Side-chain swaps in an antibody Fv modelled against a bacterial FeoA-like domain

The starting design is an antibody Fv that sits with both variable domains against its target, a bacterial ferrous iron transporter FeoA-like domain-containing protein. All structures and outcomes described here come from prediction, and none from experiment. Residues are numbered sequentially along each chain, not by an antibody scheme.

Target sequence: MASLSQLQVGQSARVDAIAGDTTLGQRLMALGLLPGTQLSVIRVAPLGDPITIETHGGQLSLRRADAQHVTVTVDPAQ

Starting design: VH: EVQLVQSGPELKKPGASVKVSCKASGYTFTSHVINWVRQAPGQGLEWMGWINAHKGQTTYADDFKGRFVFSLDTSVSTAYLQISSLKAEDTAVYYCEREGDEPNWGQGTLVTVSS VL: DIQVTQSPSSLSASVGDRVTITCITSTDVGDFLNWYQQKPGKVPKLLISGASKLVPGVPSRFSGSGSGTDFTLTISSLQPEDVATYYCLQLDPSQDTFGQGTKVEIK

Predicted structure:
């Protein structure tokens, strides 16, 4: 179990849960980050903001502070 | 220490092609994004796009869709920029930049296009 | 495309002066904006990431502020070694955009 904020370019994972308050959870879910969502990290900007991920619905950039509340199961390394 | 060493200057005629190399060392090449940035003489920086060195996924800025192609050779930790059908307005310094917590820039490659 | 308007295009100030450079983006980019310094004849150098995060090793006289569409780079006390062109860069998942640059000189 890891936080989305800990992932590096090239890693992929499945969303387990979204921690934090209801407002953050609703905003992240509206952006397509639901439990069960498969994602991959395609870009990490300097100092961690933003983290850009790819999901089925396209690319999404997140603040590191928001990503730390997304719990993921990291896929095995290839 | 992270280093990006680019190929030397190029002098080309209109209509030719050029391939600029950017050899990386000192880090895990396949775990980072490489940006390409252009700077025409006396002008500002222009972001051209990036390539994800993990799977070769690319993004190009609108003005650079077409004649500009990013590629990789991961066996030698090298990124490439190929420009086809060169025009005089392609005269510029081309930079590669490794994106991440410790960004690093190549030294730049001057490409001059003149008849 | 997101447009990034940087101002002023150039400025001249005395050693010790407070210098302010602004970038305005055409759409809300959150705090996904970086500041770069390019000294004459050198490669660009990252100063500020995430609108306000000072990169380790950058002098504390540099600071960044703003979010959304309005961003500012401030040099609290201009030094001779700060002669450079400064660029903002907005980061978007599909493309990045540099501002036009601000050339800073000592008068």
């Amino acid at each position: 179990m890891a936080s989305l904020s800990q992932l590096q370019v090239g890693q992929s994972a499945r969303v387990d849960a979204i921690a934090g308050d209801t407002t953050l959870g609703q905003r992240l879910m509206a952006l397509g980050l639901l439990p069960g969502t498969q994602l991959s990290v395609i870009r990490v900007a300097p100092l961690g903001d933003p983290i850009t991920i790819e999901t089925h619905g396209g690319q999404l950039s997140l603040r590191r502070a928001d990503a730390q509340h997304v719990t993921v199961t990291v896929d095995p390394a290839q | 220490e992270v280093q990006l060493v680019q190929s030397g200057p190029e002098l080309k005629k209109p209509g030719a092609s050029v391939k600029v190399s950017c050899k990386a060392s000192g880090y895990t090449f396949t775990s980072h994004v490489i940006n390409w940035v252009r700077q025409a003489p006396g002008q500002g920086l222009e972001w051209m796009g990036w390539i994800n060195a993990h799977k070769g996924q690319t993004t190009y800025a609108d003005d650079f869709k077409g004649r500009f192609v990013f590629s990789l050779d991961t066996s030698v930790s090298t990124a490439y920029l190929q420009i086809s059908s060169l025009k005089a307005e392609d005269t510029a310094v081309y930079y590669c930049e490794r994106e991440g917590d410790e960004p690093n820039w190549g030294q730049g490659t001057l490409v001059t296009v003149s008849s | 495309d997101i447009q990034v308007t940087q101002s002023p295009s150039s400025l001249s100030a005395s050693v010790g002066d407070r210098v302010t450079i602004t970038c305005i983006t055409s759409t809300d980019v959150g705090d996904f904006l970086n500041w770069y310094q390019q000294k004459p004849g050198k490669v660009p150098k990252l100063l500020i990431s995430g609108a306000s995060k000072l990169v380790p090793g950058v002098p504390s006289r540099f600071s960044g502020s703003g979010s959304g569409t309005d961003f500012t780079l401030t040099i609290s006390s201009l030094q001779p070694e700060d002669v450079a062109t400064y660029y903002c860069l907005q980061l978007d998942p599909s493309q990045d955009t540099f501002g036009q640059g601000t050339k800073v000189e000592i008068k």

Target Arg43 projects from a strand and forms salt bridges with VH Glu99 and VL Asp96, while VH Val33 and Trp50 pack against it. The nearby target loop at Pro46 and Leu47 meets VH Asp101 and VL Leu46, Ser49 and Lys53. Further along, VL Phe32 covers target Pro50, Ser61, Leu62 and Arg63. This design is the current lead at the outset.

With VL Asn34Trp/Leu54Ile, the predicted affinity for the target falls. Asn34 only grazes target Pro46, whereas the indole packs against Pro46, Asp49 and Pro50; Ile54 gives up a faint contact with target Leu47. Meanwhile VH Glu99 leaves target Ala45, and the hydrogen bond to Leu47 passes from VH Asp101 to VH Gly100. The large ring may displace its neighbours, although the two swaps cannot be separated.

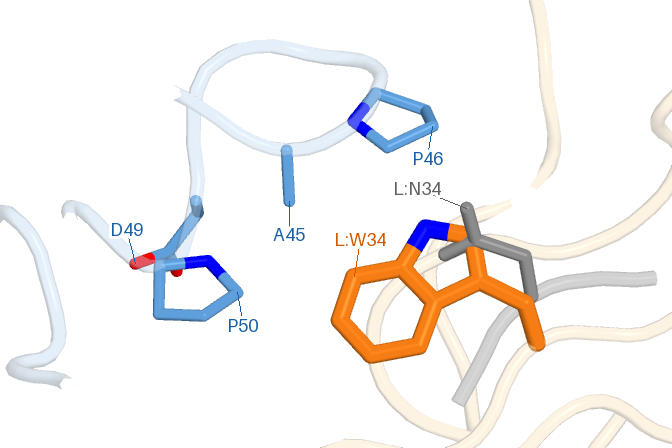
VL Asn34Trp beside target Ala45, Pro46, Asp49 and Pro50, with the old side chain gray, the new one orange and target residues blue. Throughout, dashed lines are the polar contacts of just the one model drawn; the text goes by what most predictions agree on, which may be fewer bonds.

With VH Asp101Trp and VL Ser49Gly, the binder is predicted to rank far above the current lead. Asp101 offers only a hydrogen bond to the backbone of target Leu47. Trp101 bonds to that residue backbone to backbone and also packs against target Leu47, Gly48 and Arg64. Gly49 surrenders the serine's packing and its hydrogen bond to target Pro46, and VL Lys53 loses its bond to Leu47, but VH Pro103 and VL Val55 now meet the loop. This largely nonpolar loop plausibly prefers an aromatic cover to a carboxylate, and the glycine may make room for it to settle. Both swaps are carried forward.

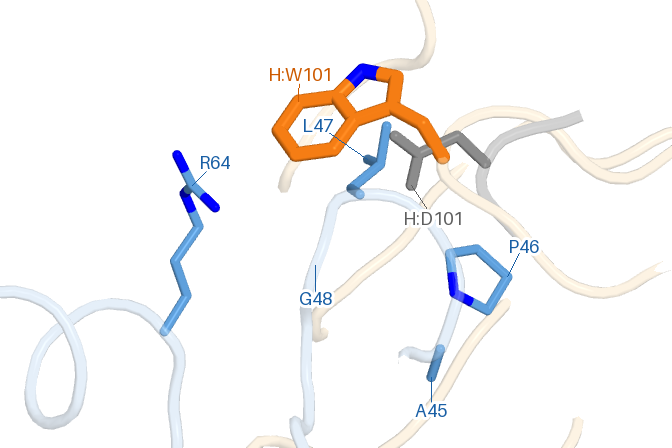
VH Asp101Trp with target Ala45, Pro46, Leu47, Gly48 and Arg64.

The next trial evaluates VH Thr30Ile and VL Asp96Glu, which greatly hurt predicted binding. Position 30 merely brushes target Val9 with either side chain, and Glu96 keeps the salt bridge to target Arg43. VH Glu99, however, stops packing against that arginine, while VH Trp50 gains contact with target Ile42. The longer acid may disturb the arrangement around Arg43, but these modest shifts do not fully explain so large a loss.

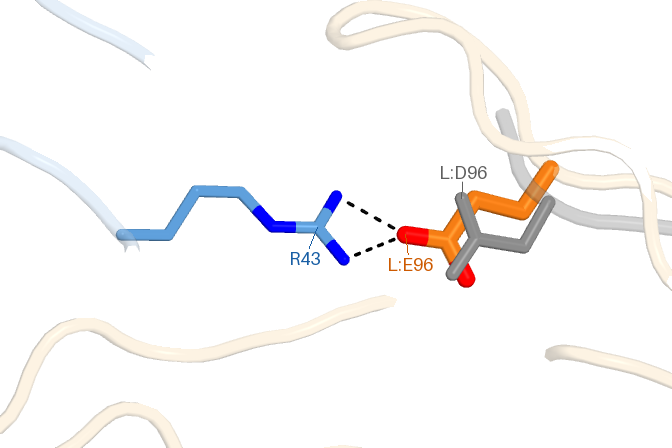
VL Asp96Glu with target Arg43.

The VL Asp92Glu/Pro93Gly variant seems, in the model, to have lower affinity than the current lead. Glu92 gains a backbone hydrogen bond to target Ser61, but Gly93 loses the proline's light contacts with target Thr52, Gln59 and Ser61, and VH Glu99 slips off target Val44. Exchanging a rigid residue for the most flexible one may loosen CDR-L3 more than the new bond can repay.

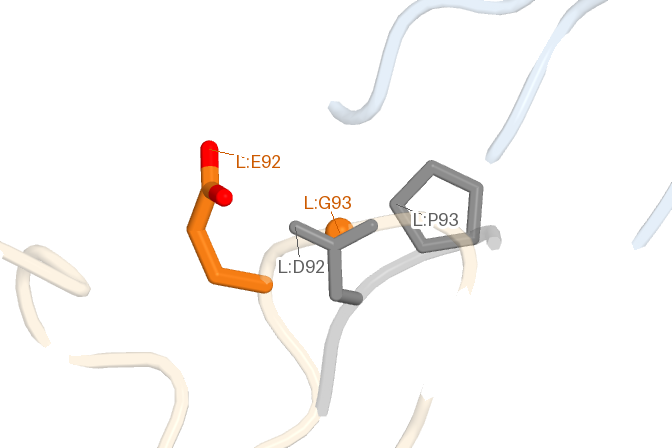
VL Asp92Glu/Pro93Gly, with the old binder laid onto the new pose and no target residue near enough to be drawn.

Predicted binding after VH Gly100Ala and VL Pro93Ser/Ser94Asn is tentatively improved. Ser94 has no steady partner, whereas Asn94 hydrogen-bonds to target Arg43 and Gln59, as suits an amide that can both accept and donate. Ala100 lies as lightly against target Val44 to Leu47 as the glycine does, and Ser93 just reaches target Ser61. The new bonds are the most visible gain, though alanine could also steady CDR-H3, and no swap is tested alone. All three pass into the current lead.

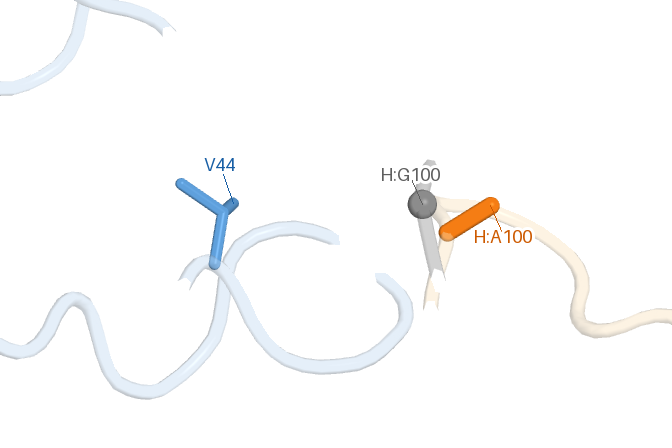
VH Gly100Ala with target Val44.

With VL Phe32Leu/Ser93Ala/Asp96Asn, the modelled affinity falls steeply. Leu32 retains target Pro50 and Arg63 and adds Asp49, but loses Ser61 and Leu62, which the phenyl ring covers. Asn96 reduces the salt bridge with target Arg43 to a neutral hydrogen bond, and position 93 stays marginal. Packing against target Pro46, Leu47 and Arg64 also thins elsewhere. The smaller cover and the missing charge could each contribute.

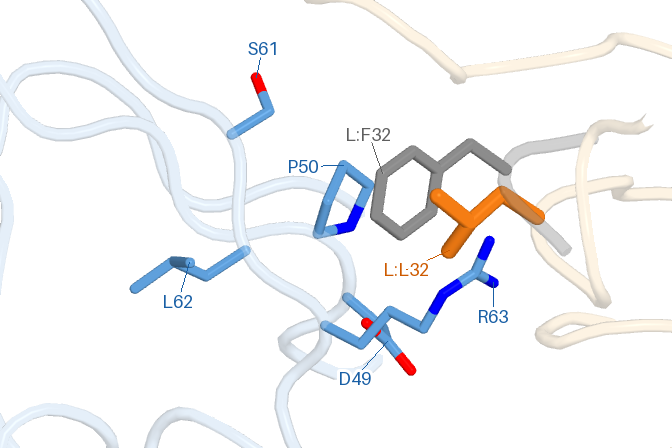
VL Phe32Leu with target Asp49, Pro50, Ser61, Leu62 and Arg63.

With VH Ala100Leu and VL Phe32Leu/Asp96Tyr, the binder is expected to rank far below the current lead. The model finds no reliable placement for it, so only the old contacts can guide interpretation. The swaps remove the ring over target Pro50 and an acid paired with target Arg43, while adding bulk beside target Val44 to Leu47. Any of these might unseat the Fv.

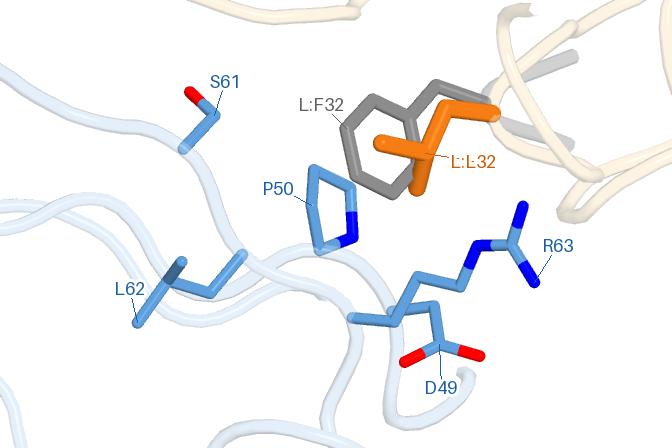
VL Phe32Leu, shown against target Asp49, Pro50, Ser61, Leu62 and Arg63.

Another trial evaluates VH Ser31Val/Ala100Phe and VL Asp96Trp, which badly hurt predicted binding. Again no dependable complex emerges. Ser31 only skims target Val9, so suspicion falls more naturally on the two aromatics, one replacing a small methyl group and the other a charged partner of target Arg43.

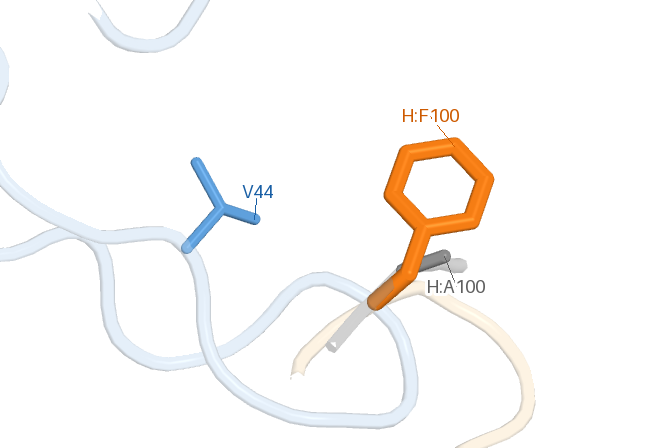
VH Ala100Phe with target Val44.

For VH Val33Tyr and VL Lys53Phe/Asn94Gln, the computed affinity appears far lower than that of the current lead, and the pose is unresolved. Tyrosine could crowd target Arg43 where the compact valine fits. Phenylalanine cannot reproduce the salt bridge from Lys53 to target Asp49, and glutamine shifts the amide that bonds to target Arg43 and Gln59. Their shares of the loss are unknown.

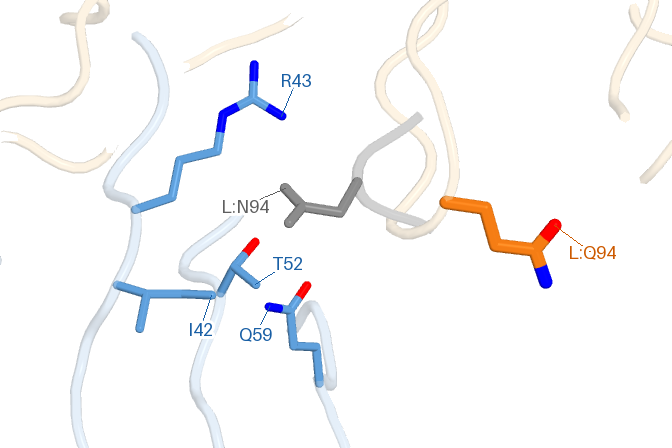
VL Asn94Gln with target Ile42, Arg43, Thr52 and Gln59, the variant laid onto the earlier design's pose.

Predicted binding after VH Ala100Leu and VL Lys53Leu/Asn94Ala is, provisionally, much reduced. No trustworthy pose is available to inspect. Leu53 lacks the charge that pairs with target Asp49, and the side chain of Ala94 cannot hydrogen-bond to target Arg43 or Gln59. Those losses come with another enlargement of position 100, so neither can be blamed alone.

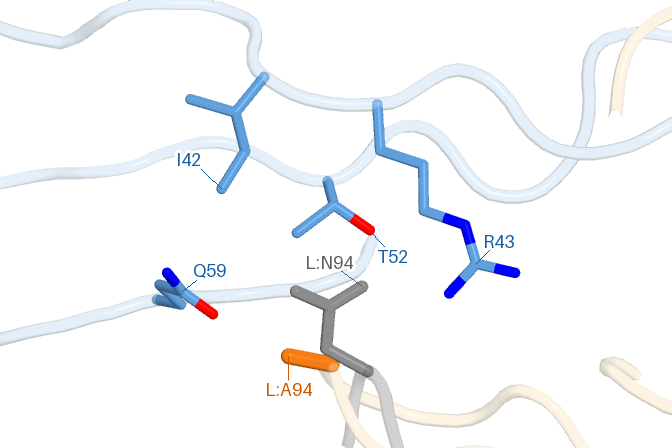
VL Asn94Ala with target Ile42, Arg43, Thr52 and Gln59.

With VH Ser31Thr/Ala100Leu, the predicted affinity drops sharply, and the binder again has no settled position. This trial is more informative because its other swap is conservative and lies at the rim, near target Val9. Leu100 is therefore the likelier cause. The light contacts of alanine with target Val44 to Leu47 apparently do not signal spare room.

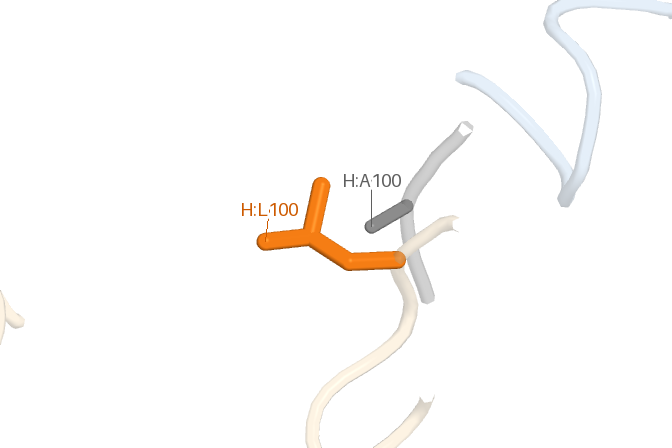
VH Ala100Leu, with no target residue close enough to be drawn.

With VH Pro103Gly and VL Asp96Asn, the binder likely ranks far below the current lead in predicted binding, and cannot be placed with confidence. Glycine removes a ring that packs against target Pro46 and may restrain CDR-H3. Asparagine keeps the shape of Asp96 without its charge. This second poor result with Asn96 fits a need for the salt bridge to target Arg43, without proving it.

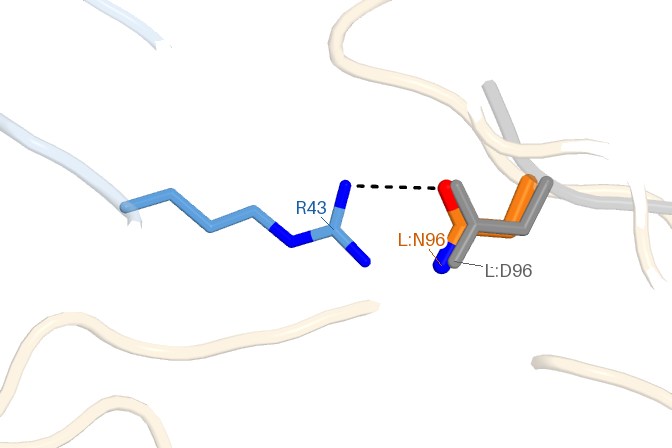
VL Asp96Asn with target Arg43.

Evaluation of VL Asp31Phe/Gly49Lys shows that the pair greatly hurts predicted binding, leaving no credible pose. Asp31 lies against target Arg63 but also near the like charge of target Asp49, and any relief from removing it is not apparent. Lysine puts a long charged chain beside target Leu47, where both serine and glycine are small. Crowding there is a reasonable but unconfirmed explanation.

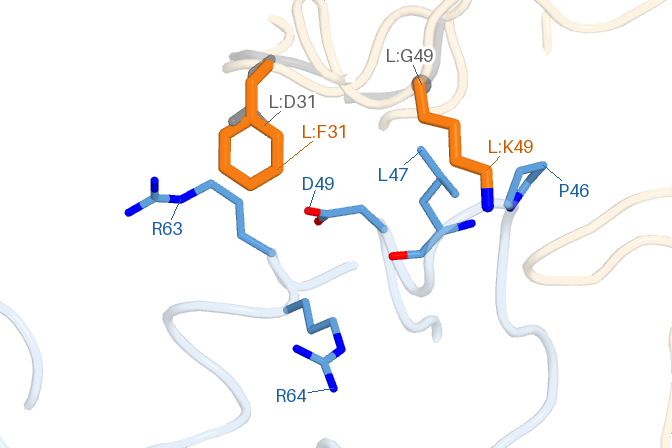
VL Asp31Phe/Gly49Lys with target Pro46, Leu47, Asp49, Arg63 and Arg64, the variant laid onto the earlier design's pose.

The modelled affinity of the VH Ser31Thr and VL Phe32His variant is seemingly lower than that of the current lead. His32 hydrogen-bonds to target Asp49 and holds Pro50 and Arg63 but, like leucine, gives up Ser61 and Leu62. VL Asn94 also loses its bond to target Arg43. Breadth of packing thus appears to matter more at position 32 than an added polar bond. Thr31 still just brushes target Val9 in an intact complex, which strengthens the earlier case against VH Leu100.

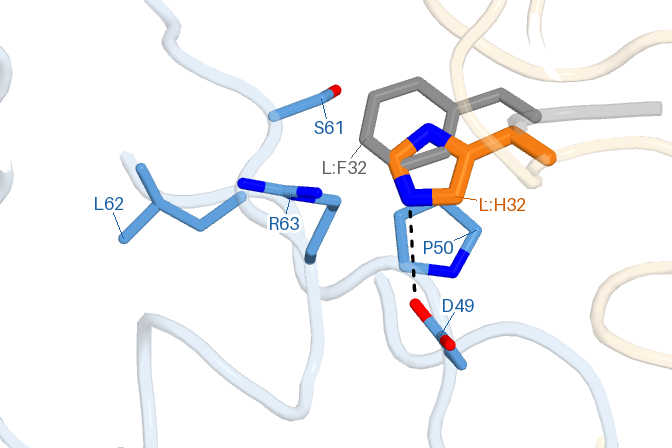
VL Phe32His with target Asp49, Pro50, Ser61, Leu62 and Arg63.

Predicted binding after VL Asn34Leu/Asn94Gln is, tentatively, about unchanged. Leu34 packs against target Pro46, though VH Glu99 ceases to do so, and Gln94 loses the hydrogen bonds to target Arg43 and Gln59. Either the new packing offsets that loss or the bonds matter less than they appear to. The current lead is retained.

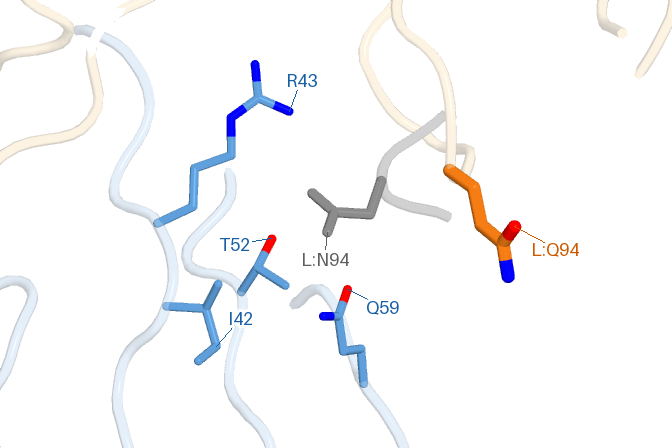
VL Asn94Gln with target Ile42, Arg43, Thr52 and Gln59.

The best design overall carries VH Gly100Ala/Asp101Trp and VL Ser49Gly/Pro93Ser/Ser94Asn. Its predicted binding ranks far above that of the starting design, with moderate confidence in the modelled interface.

Final design: VH: EVQLVQSGPELKKPGASVKVSCKASGYTFTSHVINWVRQAPGQGLEWMGWINAHKGQTTYADDFKGRFVFSLDTSVSTAYLQISSLKAEDTAVYYCEREAWEPNWGQGTLVTVSS VL: DIQVTQSPSSLSASVGDRVTITCITSTDVGDFLNWYQQKPGKVPKLLIGGASKLVPGVPSRFSGSGSGTDFTLTISSLQPEDVATYYCLQLDSNQDTFGQGTKVEIK

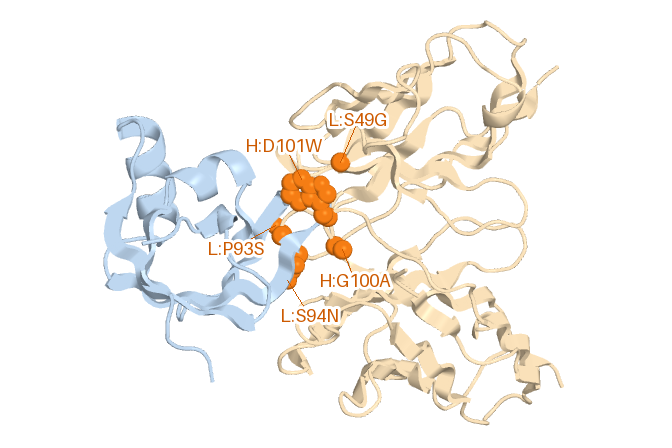
The whole final complex, with the target pale blue, the binder pale orange and side chains that differ from the start as orange spheres.

The predictions favor a binder that surrounds target Arg43 with two acids, VH Glu99 and the short VL Asp96, and with packing from VH Val33 and Trp50. They favor nonpolar cover for the target loop from Pro46 to Gly48, supplied by VH Trp101 and Pro103 with glycine at VL 49. Phenylalanine at VL 32 best spans target Pro50 and Ser61 to Arg63, and VL Lys53 provides a countercharge for target Asp49. Asparagine at VL 94 reaches target Arg43 and Gln59, but may be replaceable.

Because every trial combines swaps, the cautions are inferences. The predictions argue against leucine or phenylalanine at VH 100, any tested replacement of VL Asp96, a smaller side chain at VL 32, and probably tryptophan at VL 34 or lysine at VL 49. They favor bulk where it can lie across the target loop, as at VH 101, and small side chains at neighbouring VH 100 and VL 49.